# Side-chain swaps in a minibinder against a blue copper domain protein

The target was a blue (type 1) copper domain-containing protein from Halorubraceae.

Target sequence: MKRRSVLQAIGGGHGLIVAAGLAGCTGRVASTEQSTNTTGTSIEMTIDDVFEPAAVTISTGDRVVWRNVGIAGQDVLTSTHTVTADETRLPEGATYFASGDFTSEQAAREGYVAEERGGIEGGQEYSHTFDVPGRYEYYCIPHESTMRGSITVE

Starting binder: QLEKYMRKFKKLLRELQKEGIKMSTMKDGNYRELSLELNGNEFTAKVNVKKGKIVGMYADLEKEMSKEEEEKMIKLLKEFAKDALKVWKAKQ

Co-folded model of the target and the binder:
């Protein structure tokens, strides 16, 4: 049961201390989910605008989860990212993948540029399961010159 | 100036993440609410980004925490809010 307490009077004499009369039991379910399954691989999209790790090797059938470790919320303090496969750098027979669930690289890029579709904001995730062995290359559209990664599926 | 503030801000964010502290923001006009959460306990600073000031702070506690731990979270919240305000100001 949450209760609210005021920690500091409003500085500078301008604001008012908002002693919330309605504070408390309003449900705010933070996702504290931790420790995925033993077959999952987690890649961070970091504060420094890189994939970490940038190169991973996984088994056929493994799921990869990309997580933007930036600040959750509608703000400009940390970057929005994408996971966008390079269509010319996929194993034969592989399904194209991109955050936003686009089916081609051109669609992913056009959707992001026009409406930021496929953007992964701070605290959000994207995942994909890799069923075809081979090497996959991908990147983040707004950071494509410096934010790239690879998945090797065995 | 923005690069200096971003570098300092990013260093703080990495430190908070290492301690398992979740960070979030909420926008309301000229105000922002900046929150740090650990173990269900949420510490929030309300700031006025136009004036560059913290205008209030409060905690929503679900679980008991020691006075020392509470004081640590308040200190981190003040740093988080002050550094975020510098970044917002520098982007304007």
């Amino acid at each position: 049961m949450k209760r609210r307490s005021v920690l500091q009077a409003i500085g500078g004499g301008h604001g008012l201390i908002v002693a919330a009369g309605l504070a408390g039991c309003t449900g705010r379910v933070a996702s504290t989910e931790q420790s995925t399954n033993t077959t999952g691989t987690s890649i961070e999209m970091t504060i420094d605008d890189v994939f970490e790790p940038a190169a991973v090797t996984i088994s056929t059938g493994d799921r990869v989860v990309w997580r933007n470790v930036g600040i959750a919320g509608q703000d400009v303090l940390t970057s929005t990212h994408t996971v966008t496969a390079d269509e010319t750098r996929l194993p034969e027979g592989a399904t194209y993948f991109a955050s936003g669930d686009f089916t081609s690289e051109q669609a992913a890029r056009e959707g992001y540029v026009a409406e930021e579709r496929g953007g992964i904001e701070g605290g959000q995730e994207y995942s994909h399961t890799f069923d075809v062995p081979g090497r996959y290359e991908y990147y983040c559209i707004p950071h494509e010159s410096t934010m790239r990664g690879s998945i090797t599926v065995e | 100036q923005l690069e200096k503030y971003m570098r300092k801000f990013k260093k703080l964010l990495r430190e908070l993440q290492k301690e398992g502290i979740k960070m979030s923001t909420m926008k309301d006009g000229n105000y922002r609410e900046l929150s740090l959460e650990l173990n269900g306990n949420e510490f929030t600073a309300k700031v006025n980004v136009k004036k560059g000031k913290i205008v209030g702070m409060y905690a929503d506690l679900e679980k008991e925490m020691s006075k020392e731990e509470e004081e640590k979270m308040i200190k981190l919240l003040k740093e988080f809010a002050k550094d975020a305000l510098k970044v917002w100001k520098a982007k304007q």

All structures and effects described here came from computational prediction, and none was confirmed by experiment.

## The fourth strand, its adjoining loop and the first helix

The first design carried E62->D, in a binder loop where the glutamate lay against the target's K2. Compared with the starting binder, which served as the baseline, the modelled interaction got weaker. The variant could not be placed reliably on the target. Aspartate keeps the charge but is one methylene shorter, so reach may have mattered here.

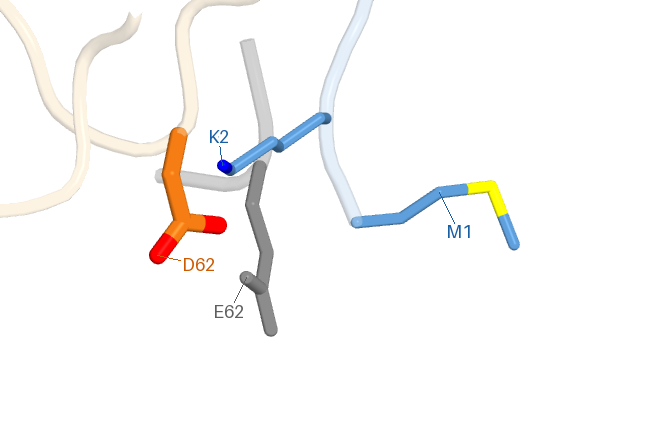
E62->D near the target's M1 and K2, with the old side chain in gray, the new one in orange and target residues in blue. Dashes in these pictures mark polar contacts in a single prediction; some don't hold up in repeat predictions, and the text doesn't count them.

In the binder's first helix, K10->Y replaced a lysine that touched the target's I47. Predicted affinity decreased, and no dependable binding geometry emerged. The flexible hydrocarbon stem of lysine may have fitted against the isoleucine in a way that a rigid ring could not.

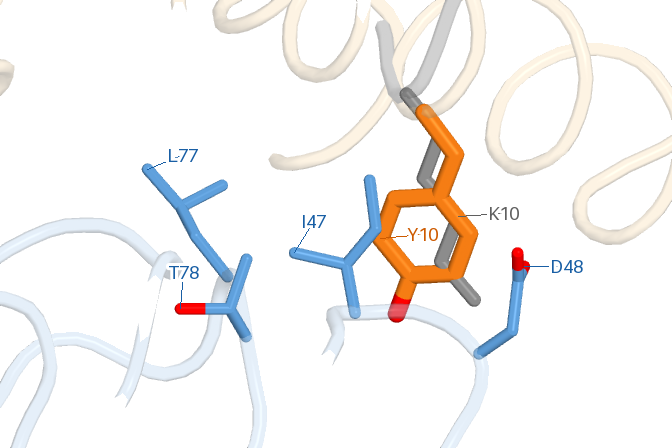
K10->Y with the target's I47, D48, L77 and T78.

The swap D60->N altered a residue of the binder's fourth strand that contacted the target's K2 and R4 and formed a salt bridge with R4. This design was less likely to bind, by the model, and its position on the target was uncertain. Since asparagine is nearly the same size but neutral, the result suggested that this basic stretch of the target favored a negative charge.

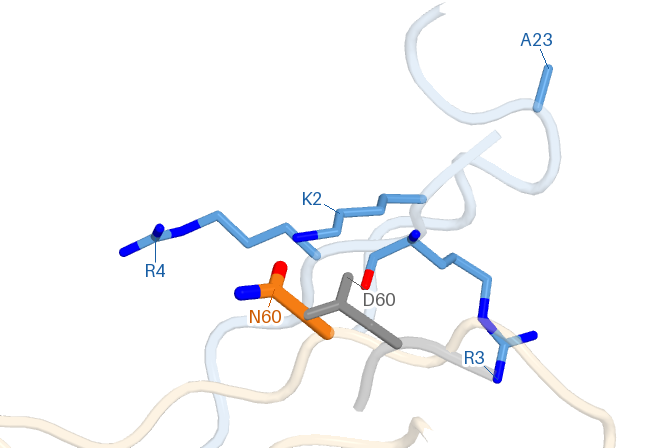
D60->N with the target's K2, R3, R4 and A23.

## The first strand

The binder's T25, which made a backbone-to-backbone hydrogen bond with the target's A72, was changed by T25->V. The modelled interaction got much stronger, and this design became the baseline. Valine kept the A72 bond, added a backbone bond with the target's Q74 and rested against the target's I71. Elsewhere, the binder's M6 and R14 gained contact with the target's L77 and I47, respectively. The binder's Q17 traded its hydrogen bond to the target's V69 backbone for one to E44, while the binder's K91 lost its bond to the target's V76 backbone. Valine has threonine's branched shape with a methyl in place of the hydroxyl, which probably suited the nonpolar I71 and helped the strand pair more fully.

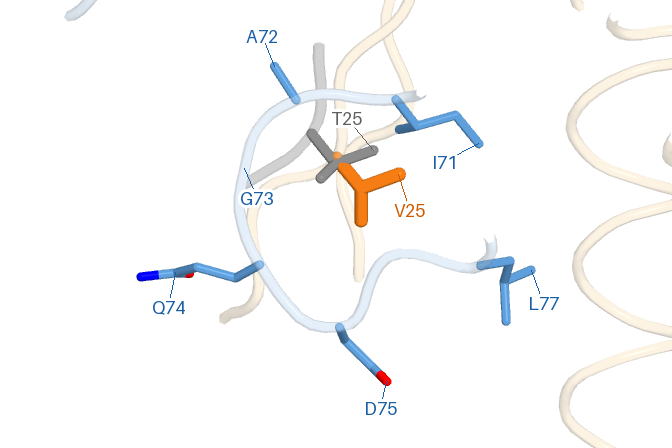
T25->V beside the target's I71 through D75 and L77.

Next door, S24->L enlarged a binder residue that sat against the target's A72. The swap was predicted to weaken binding. Leucine still touched A72, and the binder's M26 reached the target's Q74, but the M6 contact with the target's L77 disappeared, as did a hydrogen bond from the binder's W88 to the target's D75 backbone. The extra bulk may have shifted the fit without finding a pocket to fill.

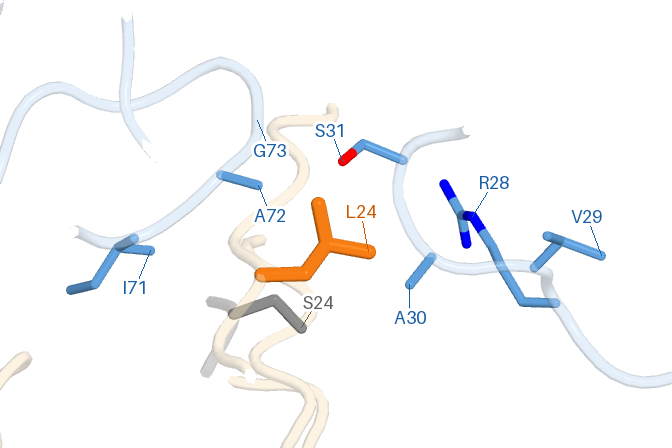
S24->L with the target's R28 through S31 and I71 through G73.

## The two helices

R14->E reversed the charge of a residue in the binder's first helix that touched the target's I47 and D48 and formed a salt bridge with D48. Predicted affinity fell sharply, and the model found no trustworthy arrangement of the complex. Glutamate would set one negative charge against another, so repulsion probably replaced attraction.

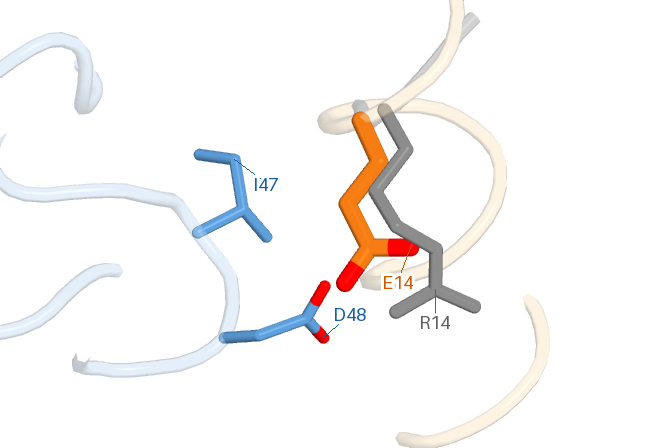
R14->E near the target's I47 and D48, with the variant superimposed on the baseline's pose.

In the binder's second helix, W88->L removed a tryptophan that lay against the target's D75 and L77 and hydrogen-bonded to both the side chain and backbone of D75. The design was inferior by the score. Leucine retained only the L77 contact. The binder's K10 gained a salt bridge with the target's D49, and V25 met the target's G73 and D75, but the binder's M6 and V87 left L77 and Q17 lost its bond to the target's E44. Tryptophan offers both a broad nonpolar face and a hydrogen-bond donor, and leucine apparently supplied too little of that combination.

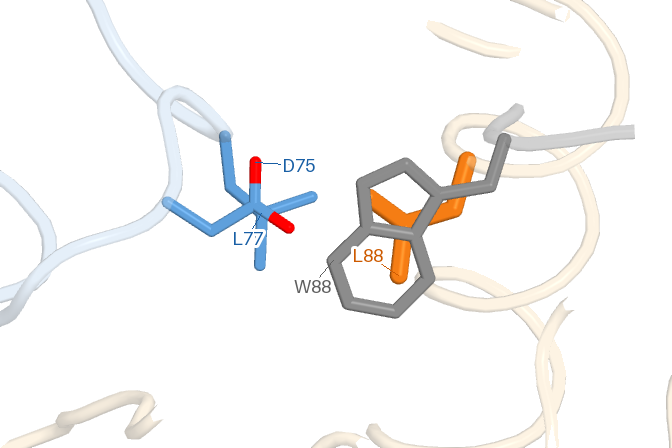
W88->L with the target's D75 and L77.

The swap F9->L concerned a phenylalanine in the binder's first helix that spanned the target's I71 and L77. It was predicted to weaken binding greatly. Leucine reached L77 but not I71. The contacts of M6 with L77 and of W88 with the D75 backbone also vanished, although Q17 newly touched the target's I47. Nonpolar character alone seemed insufficient where a ring had bridged the two target side chains.

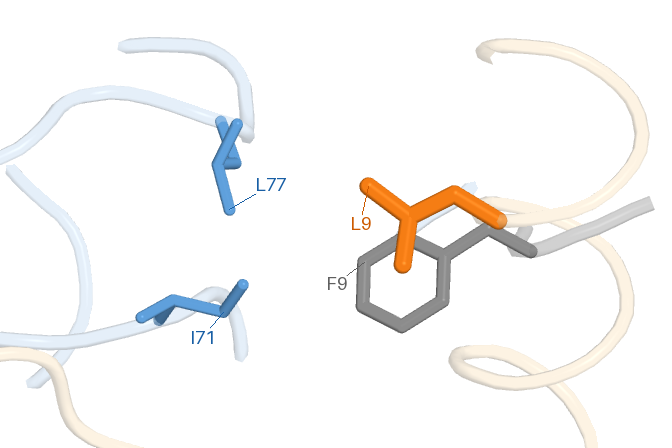
F9->L with the target's I71 and L77.

F80->L made the same substitution in the binder's second helix, where the ring also met the target's I71. By the model, this design was far less likely to bind. Leucine kept no consistent hold on the target. The binder's K10 and Q17 gained hydrogen bonds to the backbones of the target's I47 and V69, respectively, but Q17 lost its E44 bond and its nonpolar contact with V69, and M6 left L77. The smaller side chain probably left I71 poorly covered.

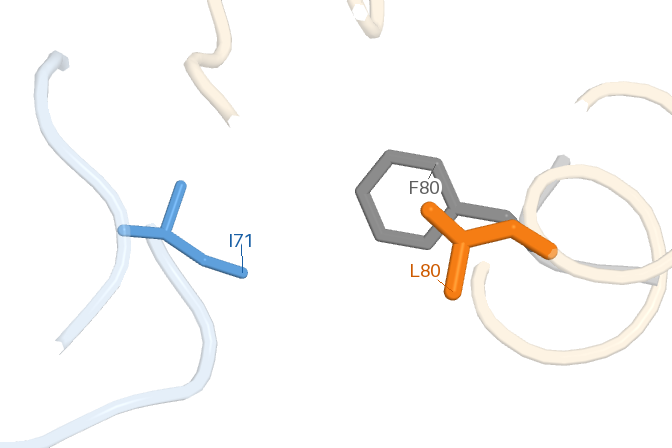
F80->L beside the target's I71.

Another design, F80->R, exchanged that same ring against the target's I71 for a long, charged side chain. The modelled interaction got much weaker, with no reliable placement of the binder. Burying a charge beside isoleucine is costly, and the two swaps together suggested that position 80 needed both the size and the nonpolar surface of phenylalanine.

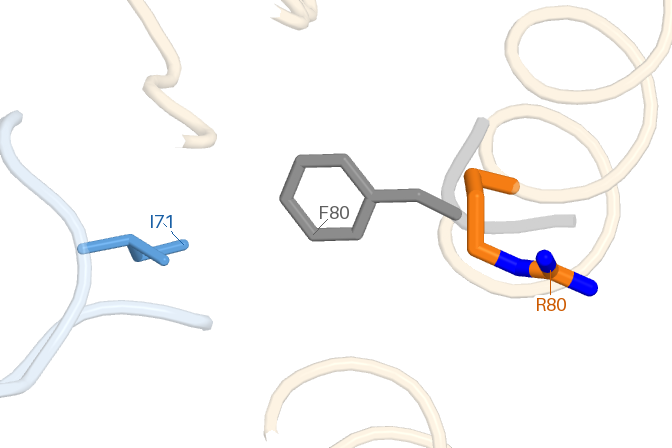
F80->R beside the target's I71.

## The paired strands and their flanking helices

In the binder's first strand, M23->W replaced a methionine that touched the target's I71 and paired through its backbone with A72. Predicted affinity decreased steeply, and the geometry of the complex was left unresolved. A rigid indole may have been too large for a space that flexible methionine could occupy, disturbing the strand pairing.

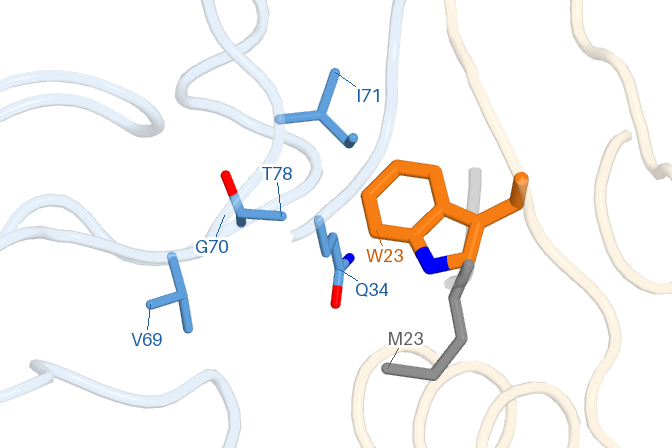
M23->W with the target's Q34, V69, G70, I71 and T78.

Y58->Q changed a tyrosine in the binder's fourth strand that rested on the target's R4. Predicted binding was essentially unchanged, and the baseline was retained. Glutamine also lay against R4, so an aromatic ring appeared unnecessary. The binder's M6 again lost the target's L77, which suggested that this contact contributed little and was unlikely to explain the earlier declines.

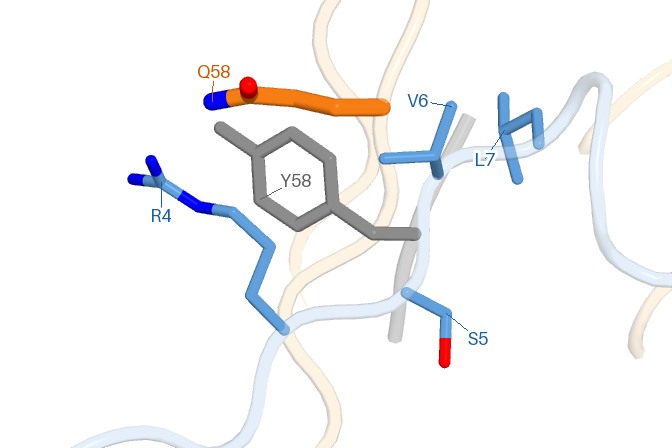
Y58->Q with the target's R4, S5, V6 and L7.

The binder's V87, in the second helix, touched the target's L77 before the swap V87->H. The resulting design was far inferior by the score and could not be positioned with confidence. Histidine is larger and more polar than valine, and either property could have spoiled a close fit against leucine.

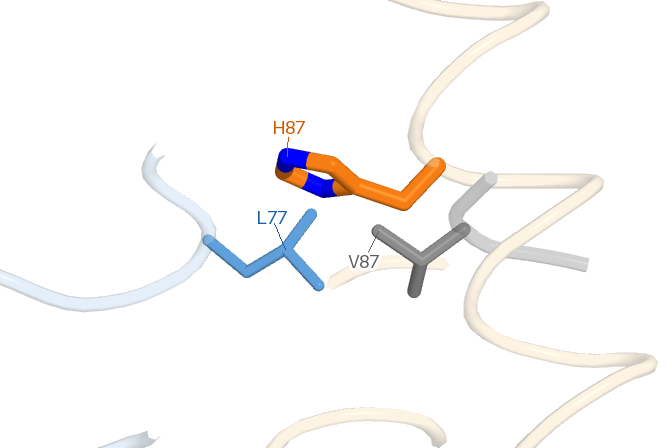
V87->H beside the target's L77.

In the same helix, E70->K reversed the charge of a binder residue that only grazed the target's L7. The swap was predicted to weaken binding substantially. Lysine touched the target's V18, but these contacts did not explain so large an effect. One possibility was that added positive charge was unfavorable on the side of the binder facing the target's basic N-terminal segment.

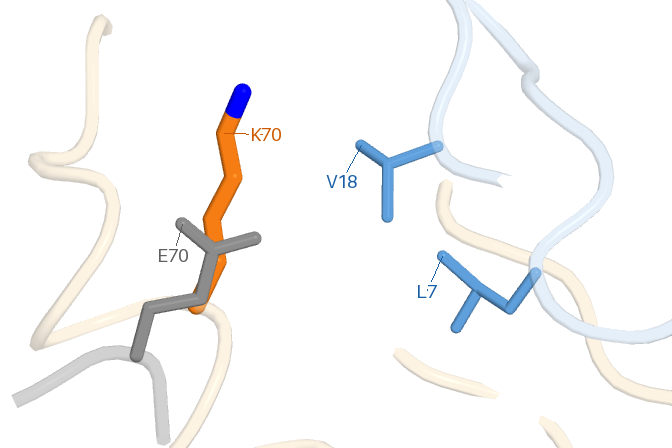
E70->K with the target's L7 and V18.

Q17->N shortened a side chain in the binder's first helix that hydrogen-bonded to the target's E44 and lay against V69. Predicted affinity increased greatly, and this design became the baseline. Asparagine stayed against V69 and bonded to its backbone instead of to E44. Glutamine had made that bond too, in the starting binder and with F80->L, so its presence alone was not the whole explanation. The shorter, less flexible amide may have held it in a better geometry.

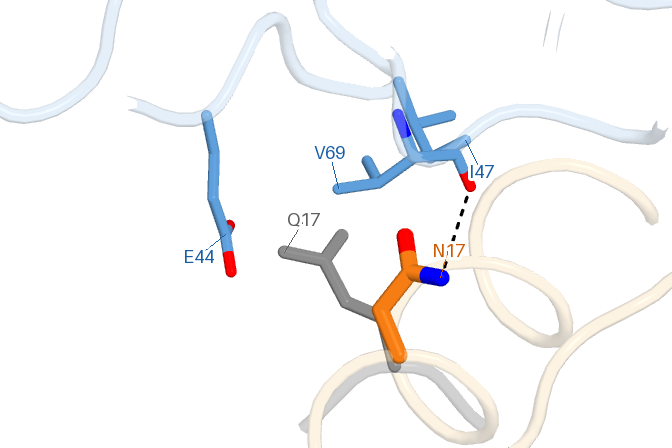
Q17->N with the target's E44, I47 and V69.

## What the target wants from a binder

The best design carried T25->V and Q17->N. It was far superior to the starting binder by the score, and its interface was predicted with confidence.

Final binder: QLEKYMRKFKKLLRELNKEGIKMSVMKDGNYRELSLELNGNEFTAKVNVKKGKIVGMYADLEKEMSKEEEEKMIKLLKEFAKDALKVWKAKQ

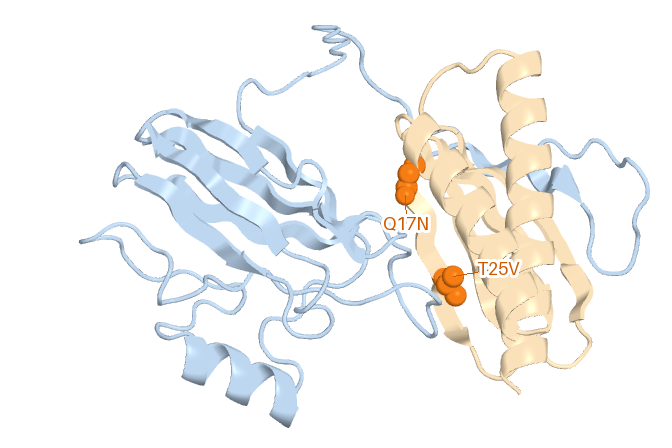
The final complex, with the target in pale blue, the binder in pale orange and the side chains that differ from the start as orange spheres.

The predictions favored a closely fitted nonpolar surface around the target's I71 and L77. On the binder, this meant phenylalanines at 9 and 80, flexible methionine at 23, compact valines at 25 and 87, and a tryptophan at 88 that could also hydrogen-bond to the target's D75. Backbone pairing flanked this surface, joining the binder's first strand to the target's A72 and Q74, while the fourth strand paired with the target's R3, S5, L7 and Q8.

At the polar edges, the model preferred a short amide at binder position 17 beside the target's V69, arginine at 14 opposite D48, and lysine over tyrosine at 10 against I47. Near the target's basic N-terminus it favored aspartate at 60 and glutamate at 62 and 70, whereas position 58 accepted either tyrosine or glutamine. The changes to avoid, by these predictions, were shrinking the aromatic residues at 9, 80 and 88, adding bulk at 23 or 24, putting polar groups against the target's I71 or L77, and removing or reversing the charges that complemented the target.